The target is an anti-sigma factor antagonist from Rhodocyclales: MSLDIARDDGQIRVRFSDELNIYTAAAVKDALLALPADGTPCRLDLGDVIEIDCAGLQVVLAALRSLPASTLEACSTPVRDCFALCGLDALLPAAPTSSGAQ

The starting binder is a nanobody (VHH): QVQLVESGGGLVQPGRSLRLSCAASGYTSIIYYMAWYRQAPGKQRELVASINILGAAYYADSVKGRFTISRDNGKNTVYLQMNSLKPEDTAVYYCNVNGEDYWGQGTQVTVSS

Folding the sequences together gives this model.
Amino acid sequence: MSLDIARDDGQIRVRFSDELNIYTAAAVKDALLALPADGTPCRLDLGDVIEIDCAGLQVVLAALRSLPASTLEACSTPVRDCFALCGLDALLPAAPTSSGAQ
Amino acid sequence: QVQLVESGGGLVQPGRSLRLSCAASGYTSIIYYMAWYRQAPGKQRELVASINILGAAYYADSVKGRFTISRDNGKNTVYLQMNSLKPEDTAVYYCNVNGEDYWGQGTQVTVSS
């Protein structure tokens, strides 16, 4: 599991990679909860997550609850499927286009 | 076209209350959070409060305990209940959606005796 945190012009971008599941969730949650909860815009990019389970989903929800100015910038197909199975598709951003951007 | 329309401002005496509203229209993406900013003459625009889609709120230290932010997700509308108003709260108040660079006309709040 890779978590890439970048700060740029008063915004935070967090990119998740690889597995976000019961084996990685606690470390990812701790890293996210260490981010400032002071209204700083925070963009959560889940576009490179290849696997997610219910523990991983709870980490994403915990981030949204604790970071009052957070957004989901992108969600990979596994992430989108997990949200849909759990009845949370109303929280998903628009699906990315099928163009060659990879 | 995205439009933000703020309303509810006015001239009030110190210690009184106002309730601001902001309606977002033309927005086709999910609104993860809405926020209120304010700008006093000669000062930079500052964050006052924000509330996200799950109901978590942030308040600037200068307004904690006096202001309450809320939102109506069905109408894409955010509110700011401002109690115990002080002269220092005098500003134009603007709402914002998702931290994007779209701003309405704002609504003037003036607190003076």

The site combines the target's helical residues L64, R65 and L91, a strand carrying T71 and L72, and loops containing D38, G39, P68 and A69. The binder meets it mainly through CDR1 and CDR2. Numbering is sequential along each chain and follows no antibody scheme. All structures and effects of edits are computational predictions, not measurements.

## Mutant 1: A56W/N98V

A56W/N98V gives a large predicted loss against the starting design. The binder's A56, in CDR2, only grazes target R65 and P68, while its N98, in CDR3, rests against target T71. The mutant has no reliable bound model, so the added bulk of tryptophan and the loss of the asparagine amide are both possible causes.

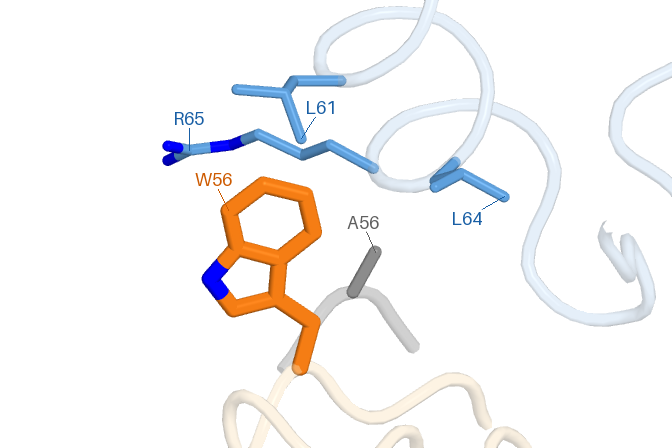
A56W near target L61, L64 and R65, with the old side chain gray, the new one orange and target residues blue. Here and below, any dashes link polar atoms that lie close in one sampled model; only those that persist from model to model count as bonds in the text.

## Mutant 2: Y32V/N98S

With Y32V/N98S, predicted binding is much weaker. In the starting CDR1, Y32 lies against target T71 and L72 and hydrogen-bonds to the backbone of target L91. Valine lacks that reach and the hydroxyl, while serine shortens another side chain touching T71. Thinning both contacts may be too costly, although the mutant cannot be placed with confidence.

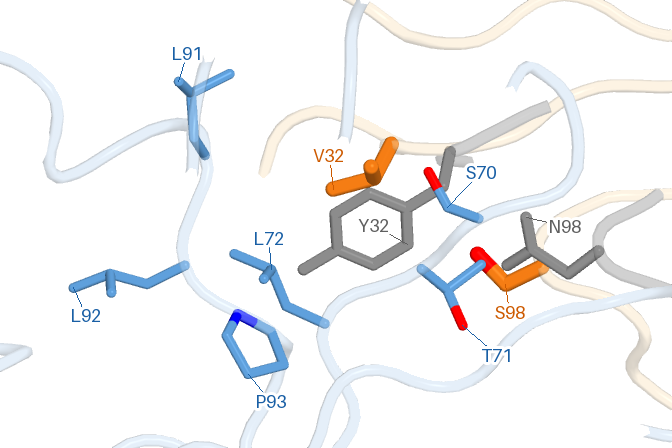
Y32V/N98S beside target S70, T71, L72 and L91.

## Mutant 3: Y33F/E100D

Y33F/E100D is predicted to improve binding and becomes the current lead. The binder's F33 keeps the tyrosine's contacts with target A69 and T71 and adds P41, a suitable partner for a nonpolar ring. In CDR3, E100 has no steady partner, whereas D100 forms a salt bridge with target R43. The backbone of binder N98 also gains a hydrogen bond to R43. Either edit could account for the gain.

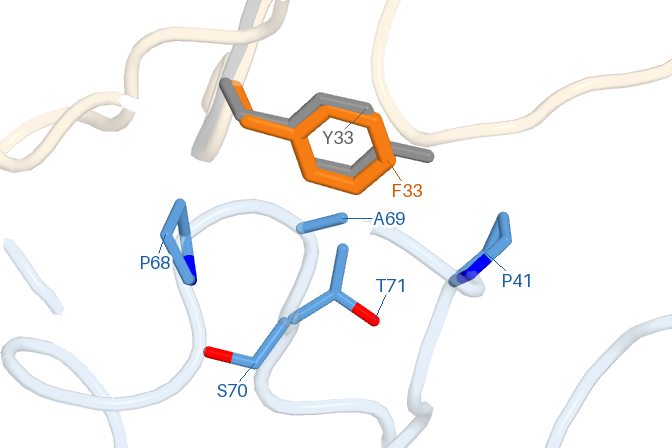
Y33F among target P41, A69 and T71.

## Mutant 4: I51L/Y58S

The predicted effect of I51L/Y58S is strongly negative. In the current lead's CDR2, I51 hardly reaches target P68, but Y58 covers target A37, D38, G39 and P68 and hydrogen-bonds to the D38 backbone. Serine may leave too little packing surface, or leucine may disturb the support of CDR2. No dependable pose emerges to distinguish these explanations.

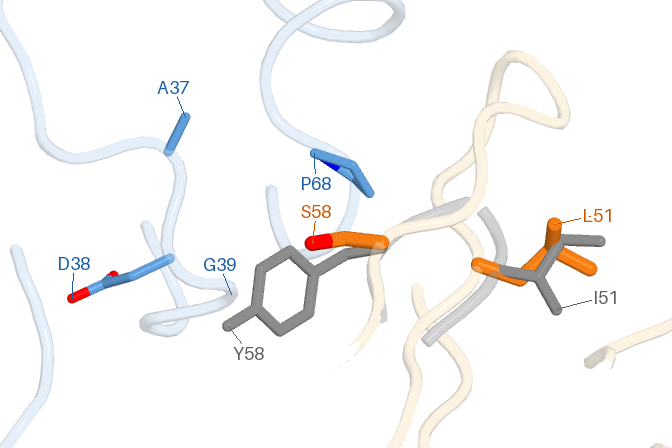
I51L/Y58S laid onto the earlier design's pose, with target A37, D38, G39 and P68.

## Mutant 5: I53L/L54R

I53L/L54R is predicted to impair binding severely. At the tip of CDR2, I53 touches target L91, and L54 sits against target L64 and R65. Arginine would bring a positive charge to a leucine-rich patch beside another arginine. That mismatch is plausible, but the mutant's placement is uncertain and I53L may contribute.

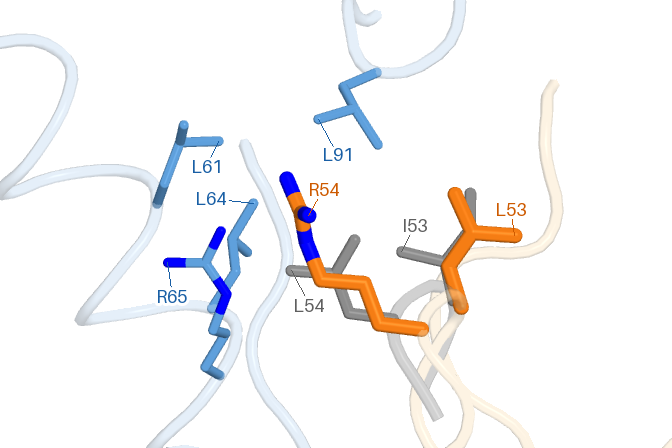
I53L/L54R superimposed on the earlier design's pose, near target L64, R65 and L91.

## Mutant 6: Y32V/L54W

Y32V/L54W leaves predicted binding about the same and is not carried forward. The binder's V32 keeps only target T71, giving up packing against L72 and hydrogen bonds to the L72 and L91 backbones. Its W54 retains target L64 and R65 and adds L91.

Elsewhere, binder I30, F33 and N52 gain contacts with target A90, P68 and R65 respectively, while binder I53 leaves L91 and N98 loses its bond to R43. The new contacts may offset the missing tyrosine, which is evidently replaceable in this setting.

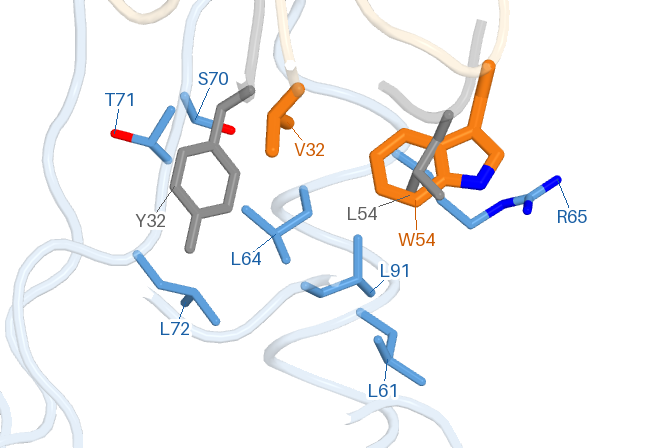
Y32V/L54W with target L64, R65, T71, L72 and L91.

## Mutant 7: N98Y

N98Y alone produces a large predicted loss. The binder's asparagine fits against target T71 while its backbone bonds to target R43. The mutant has no trustworthy pose, but a bulky ring may be hard to fit into that arrangement. Valine and serine here also accompany large losses, though each comes with a second edit.

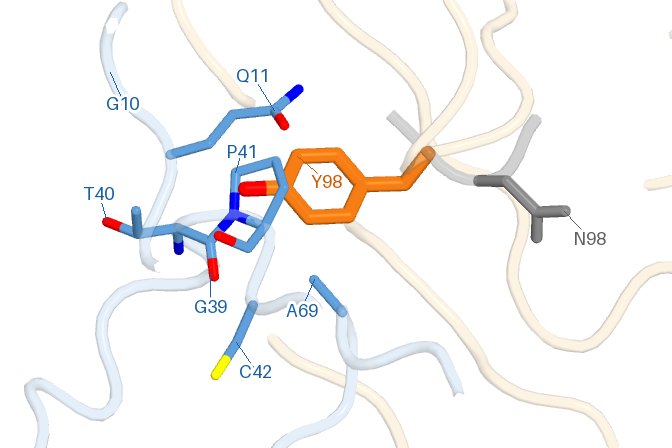
N98Y laid onto the earlier design's pose, near target Q11, P41 and A69.

## Mutant 8: Y58V/D100I

Predicted binding is stronger with Y58V/D100I, and both edits enter the current lead. The binder's V58 still touches target D38 and P68, but loses A37, G39 and the hydrogen bond to D38. Its I100 only brushes target R43, where aspartate makes a salt bridge. These contacts do not explain the gain, but they show that neither polar interaction is essential in the model.

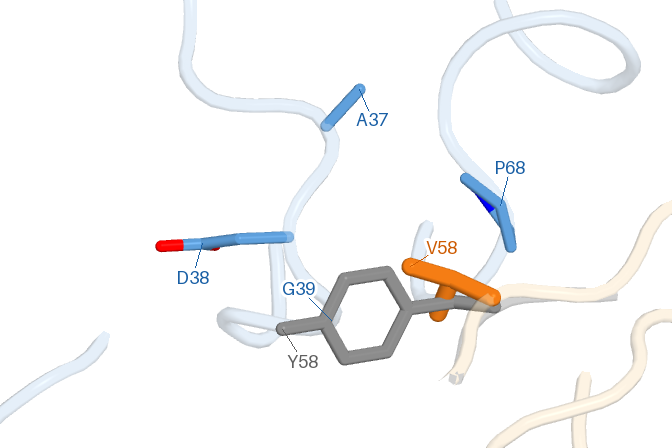
Y58V opposite target A37, D38, G39 and P68.

## Mutant 9: F33W/V58Y

F33W/V58Y has a negative predicted effect. The binder's W33 keeps target P41, A69 and S70 and bonds to the A69 backbone, but loses T71. The restored Y58 reaches only the target residues that valine does. Binder I30 picks up target L92, while binder N98 loses its bond to target R43. The larger rings may shift the fit, though their effects cannot be separated.

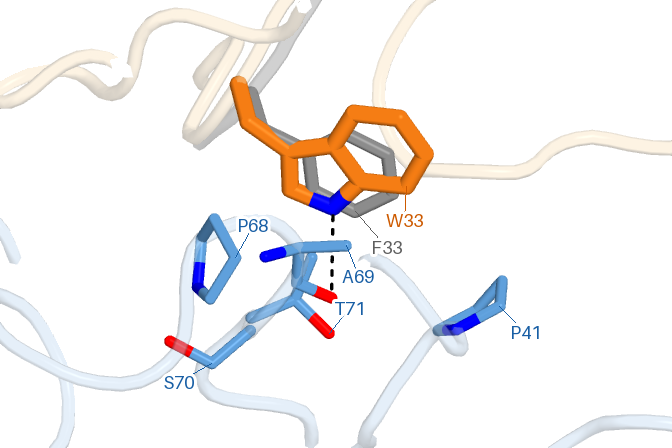
F33W beside target P41, A69, S70 and T71.

## Mutant 10: S50V

S50V brings a predicted gain and is carried forward. Serine at this CDR2 position scarcely meets target P68 and A69, whereas valine packs against both, and binder A56 also settles against P68. As the only edit, valine earns the credit. It probably fills a small space beside proline and alanine, whose side chains offer a hydroxyl no partner.

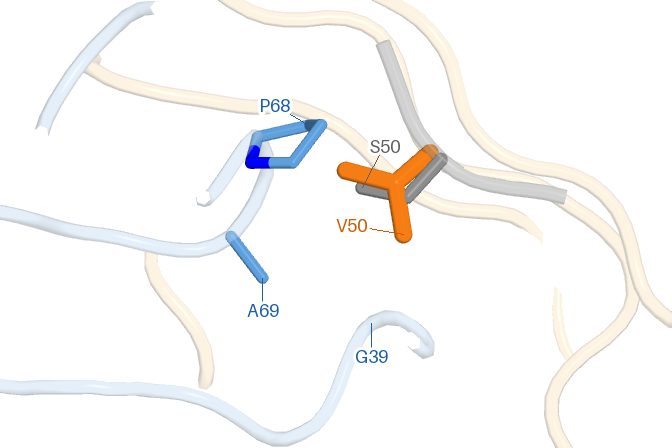
S50V facing target G39, P68 and A69.

## Mutant 11: Y32D

Y32D makes predicted binding far weaker. The current lead's tyrosine spans target T71, L72 and L91 and bonds to the L91 backbone, while aspartate touches only T71. The likely costs are lost packing with no compensation elsewhere and a charge partly shielded from water.

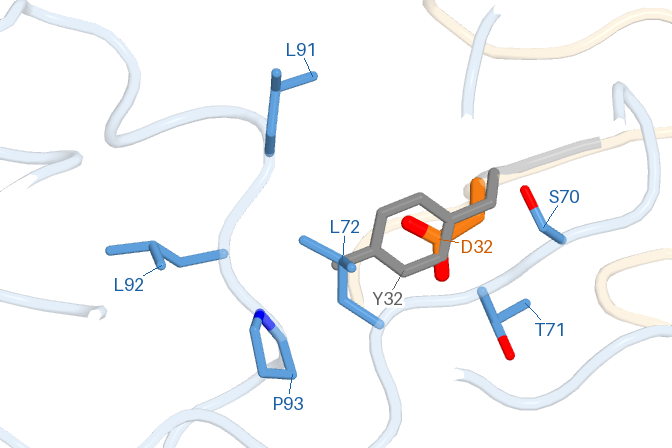
Y32D alongside target T71, L72 and L91.

## Mutant 12: S29K

The predicted effect of S29K is neutral, so the current lead stands. Neither serine nor lysine at this CDR1 position holds a steady contact with the target. The added charge presumably stays in solvent.

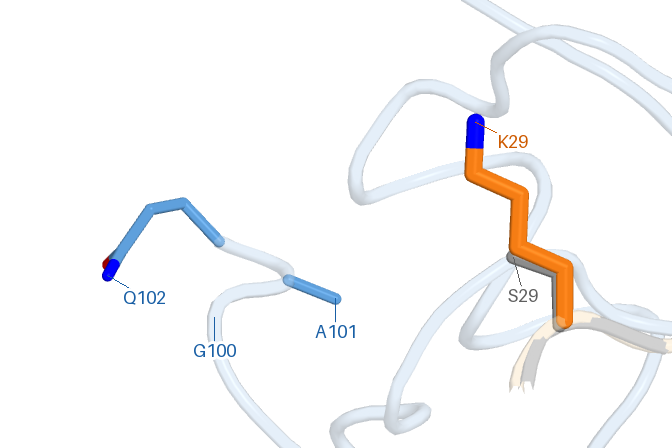
S29K with target G100, A101 and Q102.

## Mutant 13: V50F/L54G

V50F/L54G results in a large predicted loss. In the current lead, V50 fits against target P68 and A69, and L54 against target L64 and L91. Phenylalanine may overfill the first space, while glycine removes the side chain from the second and may loosen CDR2. With no reliable model of this pair, the cause remains open.

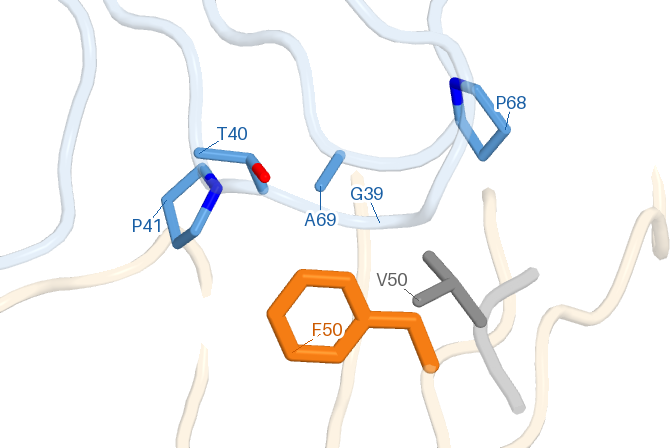
V50F near target G39, P41, P68 and A69.

## Mutant 14: G26L

G26L makes no appreciable difference to predicted binding and is not kept. This CDR1 position has no lasting target contact before or after the edit, so the extra hydrophobic surface appears to go unused.

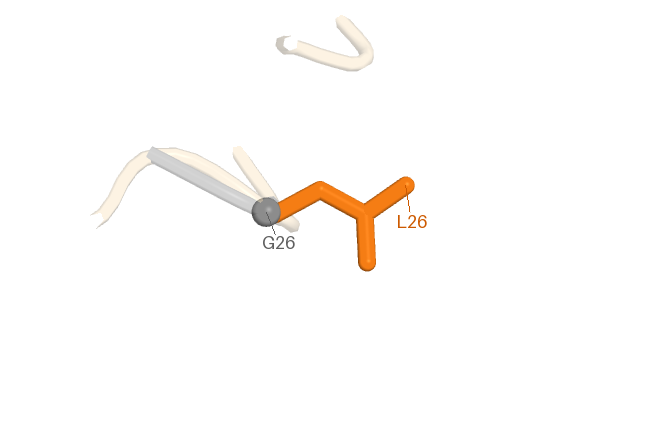
G26L, with no target residue close enough to be drawn.

## Mutant 15: V58I

Predicted binding is essentially unchanged by V58I, and valine stays. Both branched side chains on the binder touch target D38 and P68. Isoleucine's extra carbon seems to be accommodated without finding a new partner.

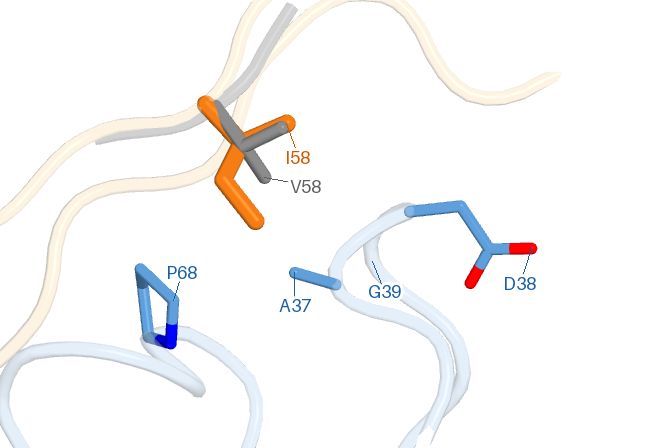
V58I beside target D38, G39 and P68.

## Mutant 16: Y32W/V50S

Y32W/V50S is predicted to impair binding greatly. The binder's W32 keeps target T71, L72 and L91 and adds L64, but lacks the hydrogen bond to L91. Its S50 makes only glancing contact with target P68 and A69. Binder I53 and A56 also lose target L91 and R65 respectively. Reversing the favorable S50V probably explains some of the loss, leaving tryptophan's share uncertain.

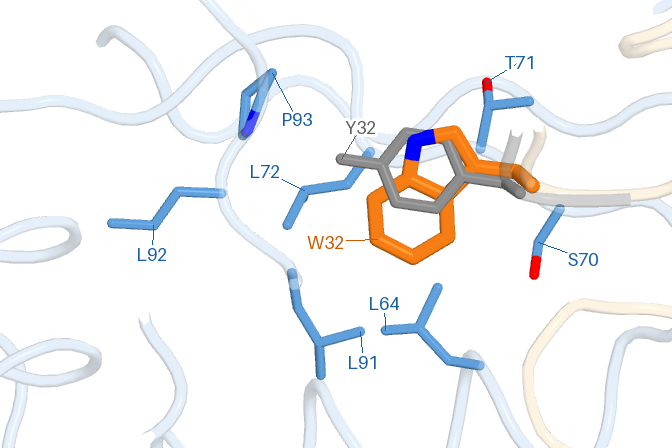
Y32W among target L64, T71, L72 and L91.

## Mutant 17: S29Q/L54M

S29Q/L54M yields neither a predicted gain nor a loss, and the current lead stays. The binder's Q29 finds no steady partner, while its M54 keeps target L64 and L91 and adds R65. Binder N52 gains a hydrogen bond to the target's P68 backbone, and binder F33 loses target S70. Methionine appears to be an adequate hydrophobic substitute for leucine.

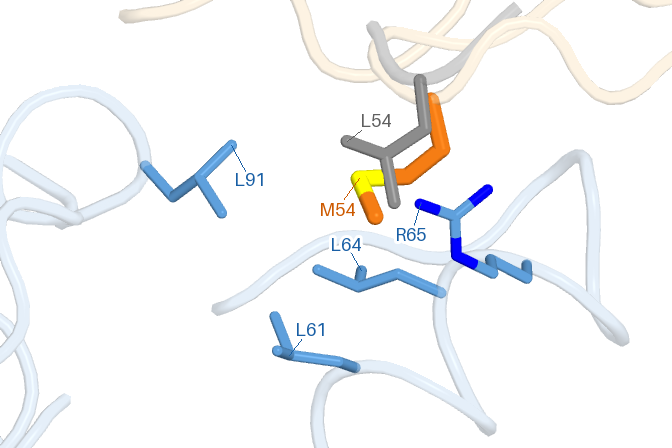
L54M with target L61, L64, R65 and L91.

## Mutant 18: S29Y/F33Y

With S29Y/F33Y, predicted binding holds about level, and neither edit is kept. The binder's Y29 makes no stable target contact. Its Y33 retains target A69, S70 and T71 but loses P41, and binder N98 loses its bond to target R43. Tyrosine's acceptability here cautions against crediting the earlier Y33F/E100D gain to phenylalanine alone.

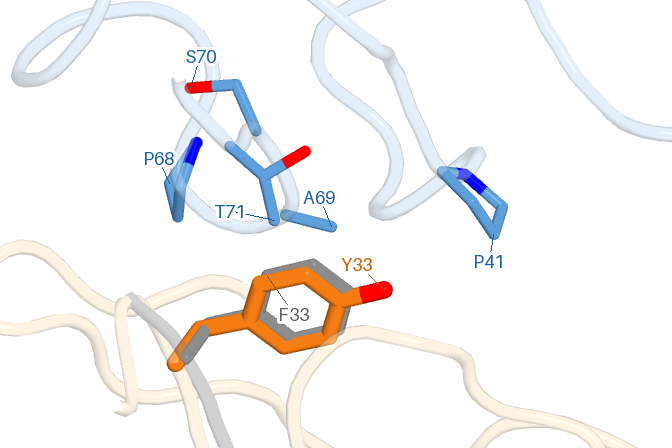
F33Y next to target P41, A69, S70 and T71.

## The resulting design

The best design is mutant 10, which carries Y33F/S50V/Y58V/E100I relative to the start. Its predicted binding is far stronger than the starting design's, and its interface is modelled with confidence.

Its sequence is: QVQLVESGGGLVQPGRSLRLSCAASGYTSIIYFMAWYRQAPGKQRELVAVINILGAAVYADSVKGRFTISRDNGKNTVYLQMNSLKPEDTAVYYCNVNGIDYWGQGTQVTVSS

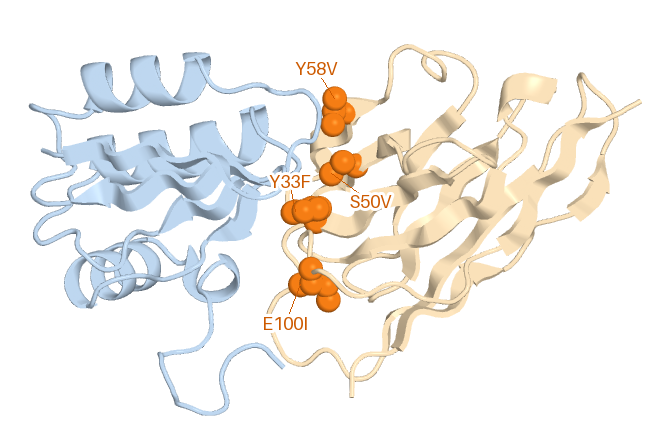
The whole final complex, with the target pale blue, the binder pale orange and side chains that differ from the start as orange spheres.

## What this target wants

The predictions favor closely fitted nonpolar side chains around target P68 and A69. Valine at binder position 50 has the clearest support, and valine or isoleucine suits position 58. Phenylalanine or tyrosine at binder position 33 extends the packing to target T71.

Toward the target's helices, the models favor binder Y32, which combines packing with a hydrogen bond to target L91. Binder I30 and I53 also touch L91, and N52 bonds to the backbone of target L64, though none of these three is tested alone. Binder position 54 appears to want a sizeable hydrophobic group: leucine, methionine or, alongside Y32V, tryptophan.

In CDR3, the predictions favor keeping N98, whose backbone bonds to target R43, beside G99, whose backbone bonds to target Q11 and R43. An acid at binder position 100 is not required, and edits at 26 and 29 offer no evident benefit. The clearest edits to avoid are Y32D and N98Y. Paired edits also cast doubt on tryptophan at binder positions 32, 33 and 56, phenylalanine at 50, arginine or glycine at 54, and serine at 58.